Target, the UPF0225 protein YchJ from *Nitrosophilus labii* (possibly one domain of it): MAPDALTLMKSRYCAYATGKVHYIIKTTHPDNSDYTEDTKRWKEDIALFCKNTDFLKLTVLQFIDGKEEAYVTFSAILSSGELKEKSRFLKKDGKWLYVDGEFN

Starting binder, a nanobody numbered sequentially along its chain: QVQLQESGGGLVQPGGSLRLSCAASGSAPLINIMGWYRQAPGKQREQVATITYGGSTDYADSVKGRFTISRDNAKNTVYLQMNSLKPEDTAVYYCNAKYIVGGFNLRDSWGQGTQVTVSS

Computed backbone of the complex, before any changes:
């Protein structure tokens, strides 16, 4: 259980880099637009992404902590290019979960 | 949101060829996987071919050796070269793109479809 949103974001990055598909699903907030109870396809999609992508570098640019809502802005260097994102996290039942993000 | 525009469908005789194209536009940082799916009347949509950003491909058994998928990453465009067409290839062909949105989540976008009809 991640103690804050920054730790959660880093753990999700590592999970993608090592193909830990169940962890990605477990740490996704129900308000995420891709959330689904039918996890078979969701797992297959995550697994396909992980298999075909190398995760090369993660740089945290900003962390805005909060009691129930938090934001982490990062840059990730992938085999397919650079992804910059401001990620939003919400606390649900004492657990930080990923909700959504915006691109830069 | 990624928008997809298909082209290249039509009527062709058995044994003929068609080339489908699908261009992606809109706001997404990375389009990781593009592909083609098809749906014949009364049947479920099925995968035909997919291709990753790095060029790895996957094909349905029914089209192996006859269809070739390729992509142009600079244009965000995927192509399906369809050779030795058979009546059972008749279907609406849909383009699909899987792209990263927040937190490395994949999202699907689908085209509106293009009709391919293989008939004498």
């Amino acid at each position: 259980m991640a103690p804050d949103a920054l730790t959660l974001m880093k753990s999700r990055y590592c999970a993608y880099a090592t193909g830990k598909v169940h962890y990605i699903i477990k740490t996704t907030h129900p308000d995420n637009s891709d959330y689904t109870e039918d996890t078979k396809r969701w797992k297959e999609d995550i697994a396909l992404f992980c298999k075909n992508t190398d995760f090369l570098k993660l740089t945290v640019l900003q962390f805005i902590d909060g009691k129930e809502e938090a934001y982490v802005t990062f840059s990730a260097i992938l085999s397919s290019g650079e992804l910059k994102e401001k990620s939003r996290f919400l606390k649900k039942d004492g657990k930080w979960l990923y909700v959504d993000g915006e691109f830069n | 949101q990624v928008q997809l525009q298909e082209s290249g469908g039509g009527l062709v005789q058995p044994g003929g060829s068609l080339r489908l194209s699908c261009a992606a536009s809109g706001s997404a940082p990375l389009i990781n996987i593009m592909g083609w799916y098809r749906q014949a009347p009364g049947k479920q949509r099925e995968q035909v071919a997919t291709i990753t950003y790095g060029g790895s491909t996957d094909y349905a058994d029914s089209v192996k050796g006859r269809f070739t998928i390729s992509r142009d990453n600079a244009k965000n465009t995927v192509y399906l070269q369809m050779n030795s067409l058979k009546p059972e290839d008749t279907a609406v062909y849909y383009c699909n793109a899987k792209y990263i949105v927040g937190g490395f989540n994949l999202r699907d976008s689908w085209g509106q479809g293009t009709q391919v009809t293989v008939s004498s």

Every structure and every binding effect below was computed, not measured, so read each outcome as a prediction.

## Mutant 1: D108S

This edit replaced an acidic residue in the binder's CDR3 with a small, neutral one, and the mutant was expected to be a weaker binder than the parent sequence. In the parent sequence, D108 formed a salt bridge with the target's R41, although it also lay near the target's acidic D45. Serine has no charge to offer R41, and its position was not modelled with confidence. Losing the charge pair probably mattered more than easing the repulsion from D45. D108 was kept.

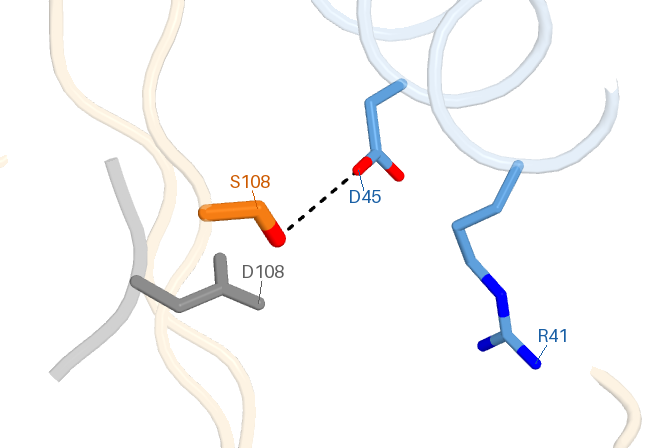
Close-up of D108S with target residues R41 and D45; the old side chain is gray, the new one orange and the target's residues blue. Here and below, any dashes link polar atoms that lie close in one sampled model; only those that persist from model to model count as bonds in the text.

## Mutant 2: F104R

Here a CDR3 aromatic became a long, positively charged side chain. The mutant was predicted to bind worse. F104 sat among the target's Y13, Y16, F49, F55, F74, A76, L78 and L83, and its backbone hydrogen-bonded to Y16. The model gave no dependable placement for R104. A likely reason for the drop is that a charge is poorly suited to such a greasy, aromatic pocket. F104 stayed.

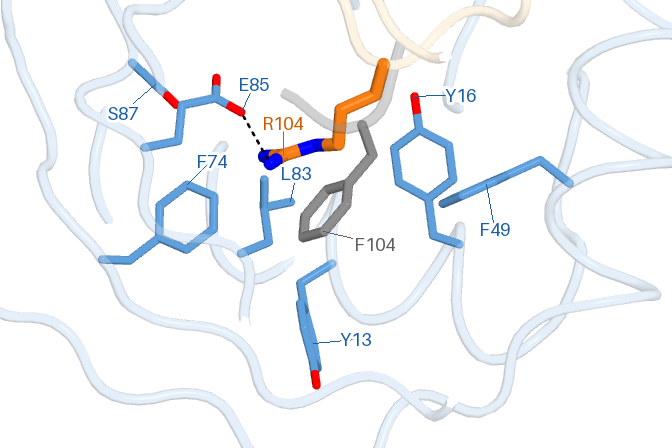
Close-up of F104R with target residues Y13, Y16, F49, F74, L83, E85 and S87.

## Mutant 3: T52L

This CDR2 edit exchanged a small polar residue for a larger hydrophobic one, and predicted binding stayed about the same. T52 had touched the target's N52, a single polar neighbor, while L52 could not be placed reliably. The even result suggests that this contact contributed little. The parent sequence was unchanged, with T52 in place.

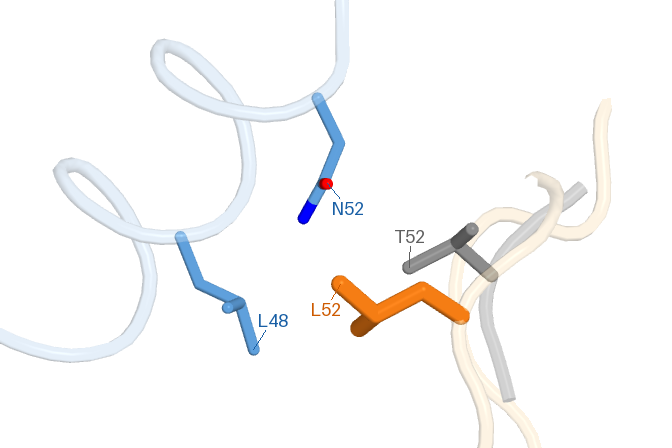
Close-up of T52L with target residues L48 and N52.

## Mutant 4: L30Y

In CDR1, leucine gave way to the bulkier, aromatic tyrosine, and the edit was predicted to destabilize the complex. L30 had only grazed the target's L78, S80 and G81, so there was little contact to lose. Y30 had no trustworthy position in the model. The extra size may have been hard to accommodate, but the contacts do not settle the matter. L30 was retained.

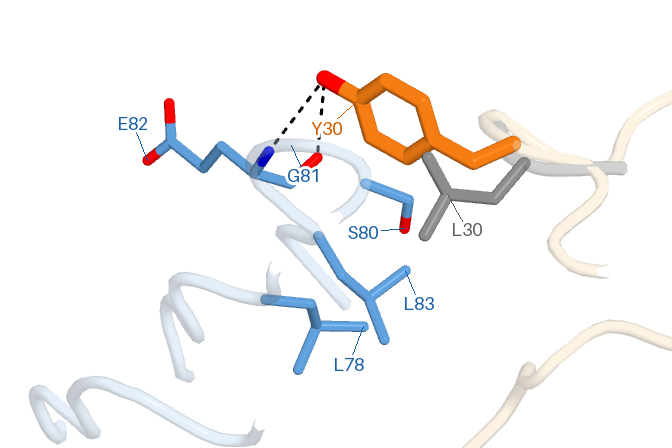
Close-up of L30Y with target residues L78, S80, G81, E82 and L83.

## Mutant 5: G103V

This edit gave a CDR3 glycine a branched hydrophobic side chain. The mutant was expected to be a stronger binder, and V103 was carried forward. G103 had made backbone hydrogen bonds to the target's Y16, E85 and Y98. V103 kept only the one to E85, but its side chain met F74.

The binder also shifted on the target. L30 gained contact with S80, and F104 reached M9 and R12. In exchange, P29 lost F103, while the backbone hydrogen bonds from G102 to Y98 and from F104 to Y16 disappeared. The new hydrophobic contact may have helped, but with so much moving at once its share cannot be separated out.

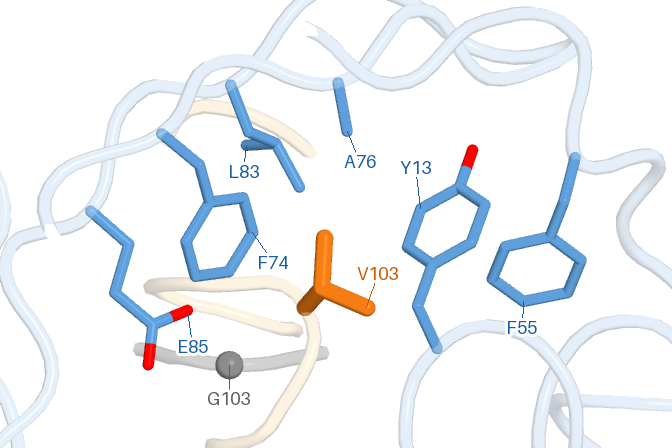
Close-up of G103V, with the old binder laid onto the new pose, showing target residues Y13, F55, F74, A76, L83 and E85.

## Mutant 6: N32L and V103G

Two edits came together: CDR1 asparagine 32 became leucine, and V103 in CDR3 returned to the original glycine. The pair was predicted to bind better than the parent sequence, and both edits were carried forward. N32 had touched the target's F49; L32 touched both F49 and N52. G103 regained a backbone hydrogen bond to Y16 and kept the one to E85, at the cost of valine's contact with F74.

The pose moved again. F104 gained F49, A76 and L78 but left M9, while L30 lost S80 and T52 lost N52. Leucine is a more natural partner than asparagine for a phenylalanine, which may be part of the reason. Still, this comparison alone cannot divide the gain between the two edits.

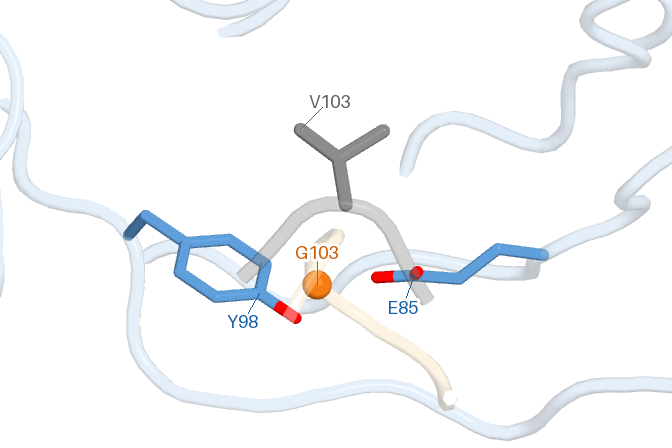
Close-up of V103G, with the old binder laid onto the new pose, showing target residues E85 and Y98.

## Mutant 7: L32M

The edit swapped one hydrophobic CDR1 side chain for another, more flexible one. The mutant was predicted to bind about as well as the parent sequence. L32 had rested against the target's F49 and N52; M32 kept both and added L48. The extra contact brought no clear predicted gain, perhaps because the two side chains are so alike in character. L32 stayed.

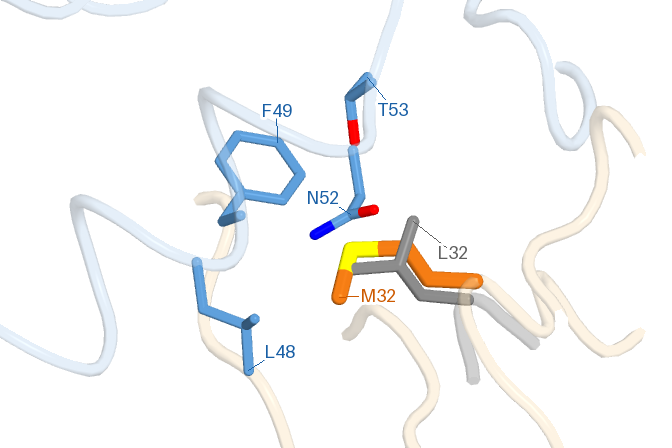
Close-up of L32M with target residues L48, F49, N52 and T53.

## Mutant 8: Y53F

This CDR2 edit removed a hydroxyl group and left the aromatic ring. Predicted stability of the complex was essentially unchanged. Both Y53 and F53 lay against the target's S79 and S80, with no hydrogen bond seen from the tyrosine. The ring therefore seems to supply most of what this position offers. Y53 was kept.

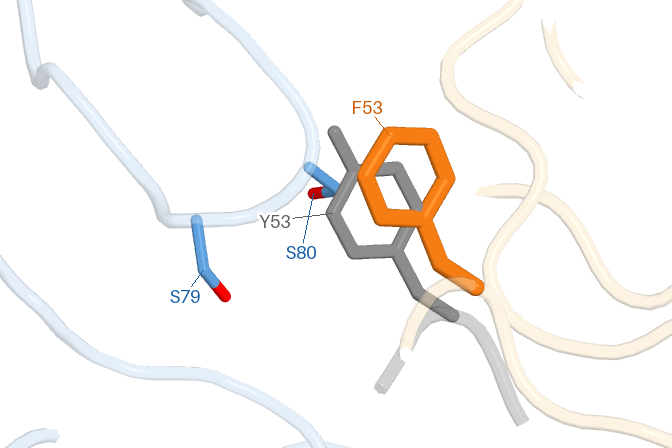
Close-up of Y53F with target residues S79 and S80.

## Mutant 9: R107F

A positively charged CDR3 residue became a hydrophobic aromatic, and the edit was predicted to destabilize the complex severely. R107 had formed a salt bridge with the target's D34, whereas F107 only brushed against that residue. Nearby, the binder's L106 exchanged its contact with F49 for one with D45. The simplest inference is that phenylalanine cannot replace a positive charge facing an acid. R107 remained.

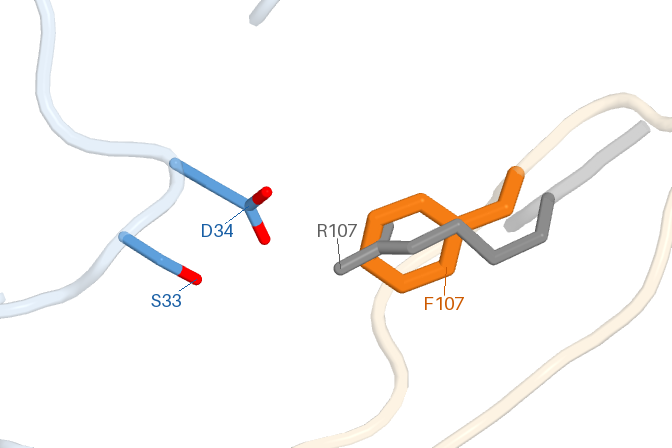
Close-up of R107F with target residues S33 and D34.

## Mutant 10: D108F

Position 108 was edited again, this time from aspartate to a large aromatic. The mutant was expected to be a weaker binder. In the current parent sequence, D108 no longer formed a salt bridge and merely came near the target's R41. F108 came equally near R41 and D45, and L106 gained contact with D45. As with serine, an uncharged side chain beside two charged target residues fared worse, which suggests that charge is useful here. D108 stayed.

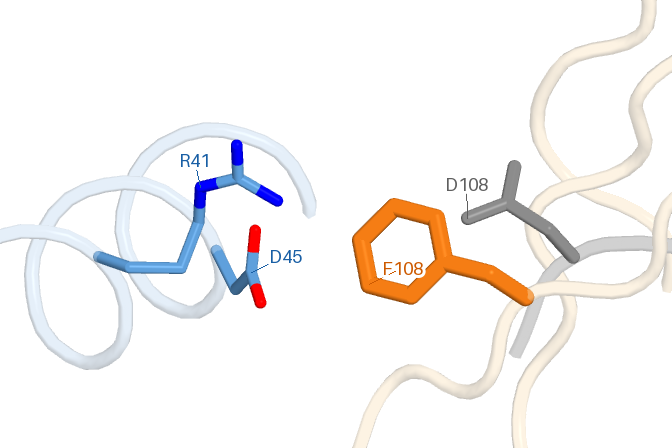
Close-up of D108F with target residues R41 and D45.

## Mutant 11: F104A

This edit cut the CDR3 phenylalanine back to a single methyl group, and the mutant was predicted to bind far worse. F104 had been in contact with the target's Y13, Y16, F49, F74, A76, L78 and L83. A104 is too small to fill that space, and its own placement was uncertain. Alanine is uncharged, so charge cannot be the whole story at this position; bulk appears to matter too. F104 was retained.

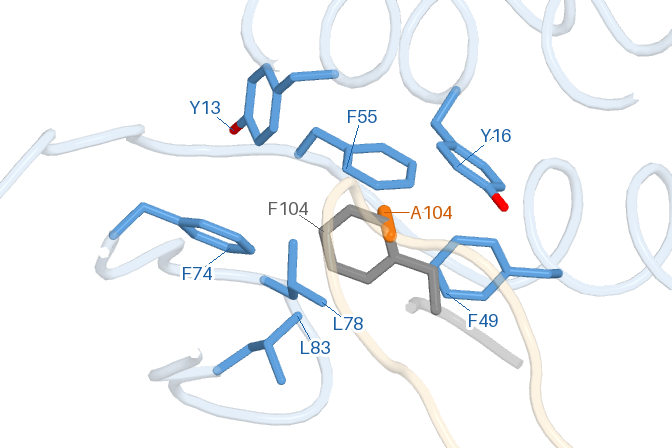
Close-up of F104A with target residues Y13, Y16, F49, F55, F74, L78 and L83.

## Mutant 12: G102S

A CDR3 glycine gained a small polar side chain. The edit was predicted to stabilize the complex, and S102 was carried forward. G102 had made only slight contact with the target's E85, Y98 and F103. S102 sat firmly against E85, G101 and F103, and its side chain hydrogen-bonded to the backbone of G101. F104 lost A76 and L78 in the process. The new hydrogen bond and closer contacts plausibly outweighed that loss.

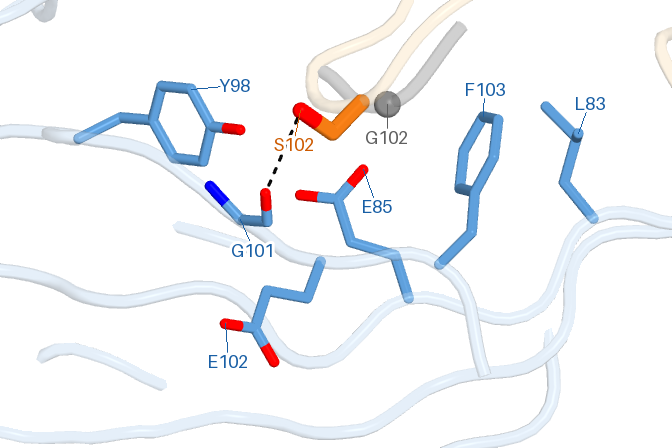
Close-up of G102S with target residues L83, E85, Y98, G101, E102 and F103.

## Mutant 13: D108R

Here the edit reversed the charge at position 108, yet predicted binding was about level with the parent sequence. D108 had lain loosely near the target's R41. R108 was close to that like charge but formed a salt bridge with D45. The binder's K98 moved away from R41, and L106 traded F49 for D45. The new attraction may have offset the new repulsion. D108 stayed.

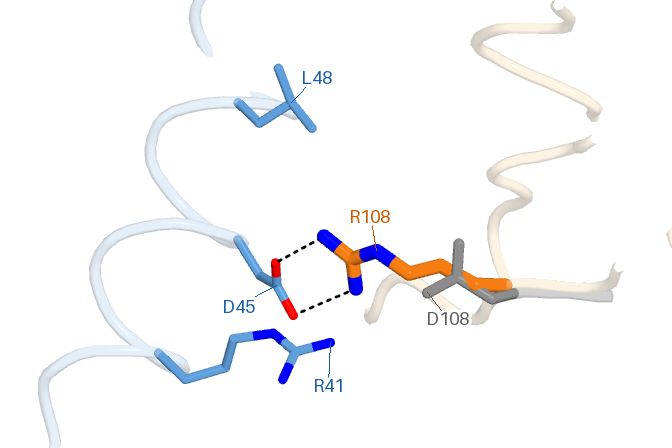
Close-up of D108R with target residues R41, D45 and L48.

## Mutant 14: G103S

This edit put a small polar side chain on the CDR3 glycine next to S102, and the mutant was expected to be a much weaker binder. G103 had made backbone hydrogen bonds to the target's Y16, E85 and Y98. S103 kept those to Y16 and E85 but only touched Y98. F104 regained A76 and L78, while S102 lost E85, F103 and its hydrogen bond to G101. Disruption of S102 is a reasonable explanation. Valine had been favored at 103 earlier, but with glycine at 102. G103 was kept.

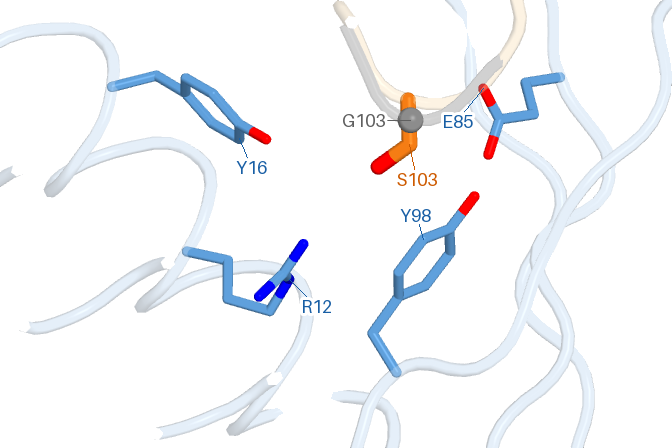
Close-up of G103S with target residues R12, Y16, E85 and Y98.

## Mutant 15: N105L

A polar CDR3 side chain became a hydrophobic one of similar size, and the mutant was predicted to bind worse. N105 had touched the target's D34 and hydrogen-bonded to it. L105 still touched D34 but lost the hydrogen bond, even as S102 gained contact with the target's E102. A greasy side chain against an acid is probably a poor match. N105 remained.

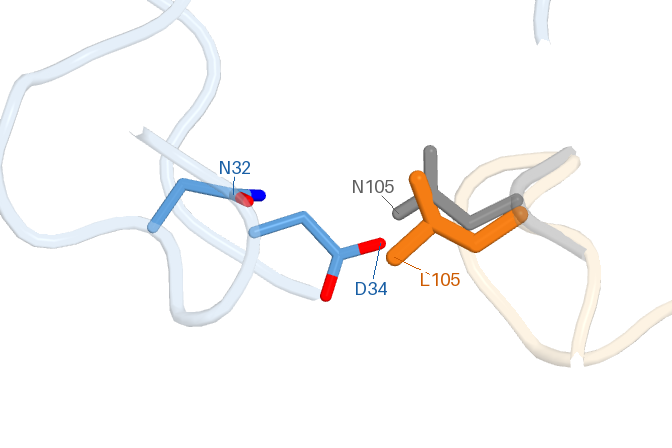
Close-up of N105L with target residues N32 and D34.

## Mutant 16: N105G

The same asparagine was edited to glycine, removing its side chain altogether. Predicted binding was about the same as for the parent sequence. G105 barely reached the target's D34, and the hydrogen bond from N105 was gone, but R107 gained one to S33. Losing the N105 bond was therefore not costly in itself, which fits the idea that leucine's hydrophobic character was the problem. N105 stayed.

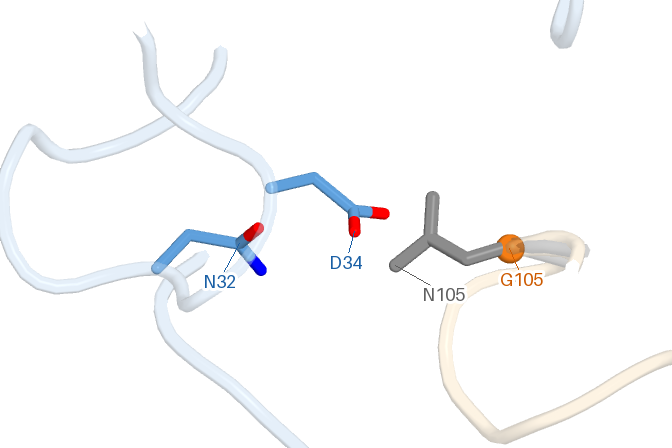
Close-up of N105G with target residues N32 and D34.

## The final design

The best design overall was the parent sequence left by mutant 12. It differs from the starting binder by N32L and G102S, and it is predicted to bind far better. Its modelled interface is only moderately confident.

Final binder: QVQLQESGGGLVQPGGSLRLSCAASGSAPLILIMGWYRQAPGKQREQVATITYGGSTDYADSVKGRFTISRDNAKNTVYLQMNSLKPEDTAVYYCNAKYIVSGFNLRDSWGQGTQVTVSS

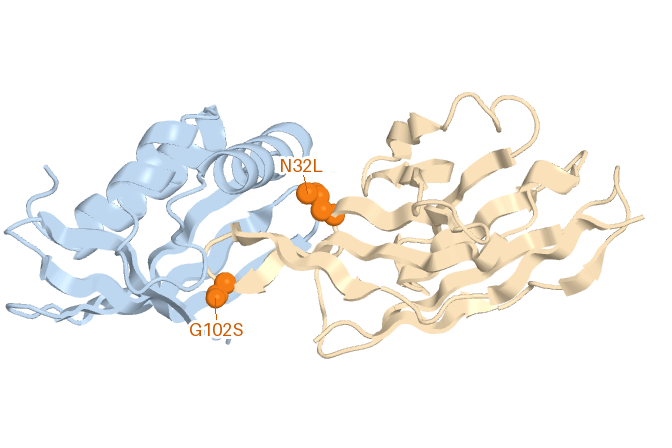
The whole final complex, with the target pale blue, the binder pale orange and the side chains that differ from the start shown as orange spheres.

## What this target wants from a binder

The predictions favor a large aromatic side chain at 104, set among the target's Y13, Y16, F49, F55, F74 and L83. Both a charged arginine and a tiny alanine fared worse there. They also favor a positive charge at 107, opposite D34, where phenylalanine was heavily penalized.

At 32, a hydrophobic side chain suits F49 and N52, and leucine and methionine came out alike. Leucine arrived together with a change at 103, so its own share of the gain is less certain. At 102, serine is favored for its contacts with E85, G101 and F103. Beside it, glycine is the safer choice at 103: serine there was strongly disfavored, while valine's earlier gain came in a different context.

Position 108 seems to want a charge of either sign, since R41 and D45 are both near; serine and phenylalanine did worse. At 105, facing D34, asparagine or glycine is acceptable, but leucine is best avoided. An aromatic ring suits 53, beside S79 and S80, with or without its hydroxyl. Leucine is preferred to tyrosine at 30, for reasons the contacts leave open, and 52 tolerated either threonine or leucine.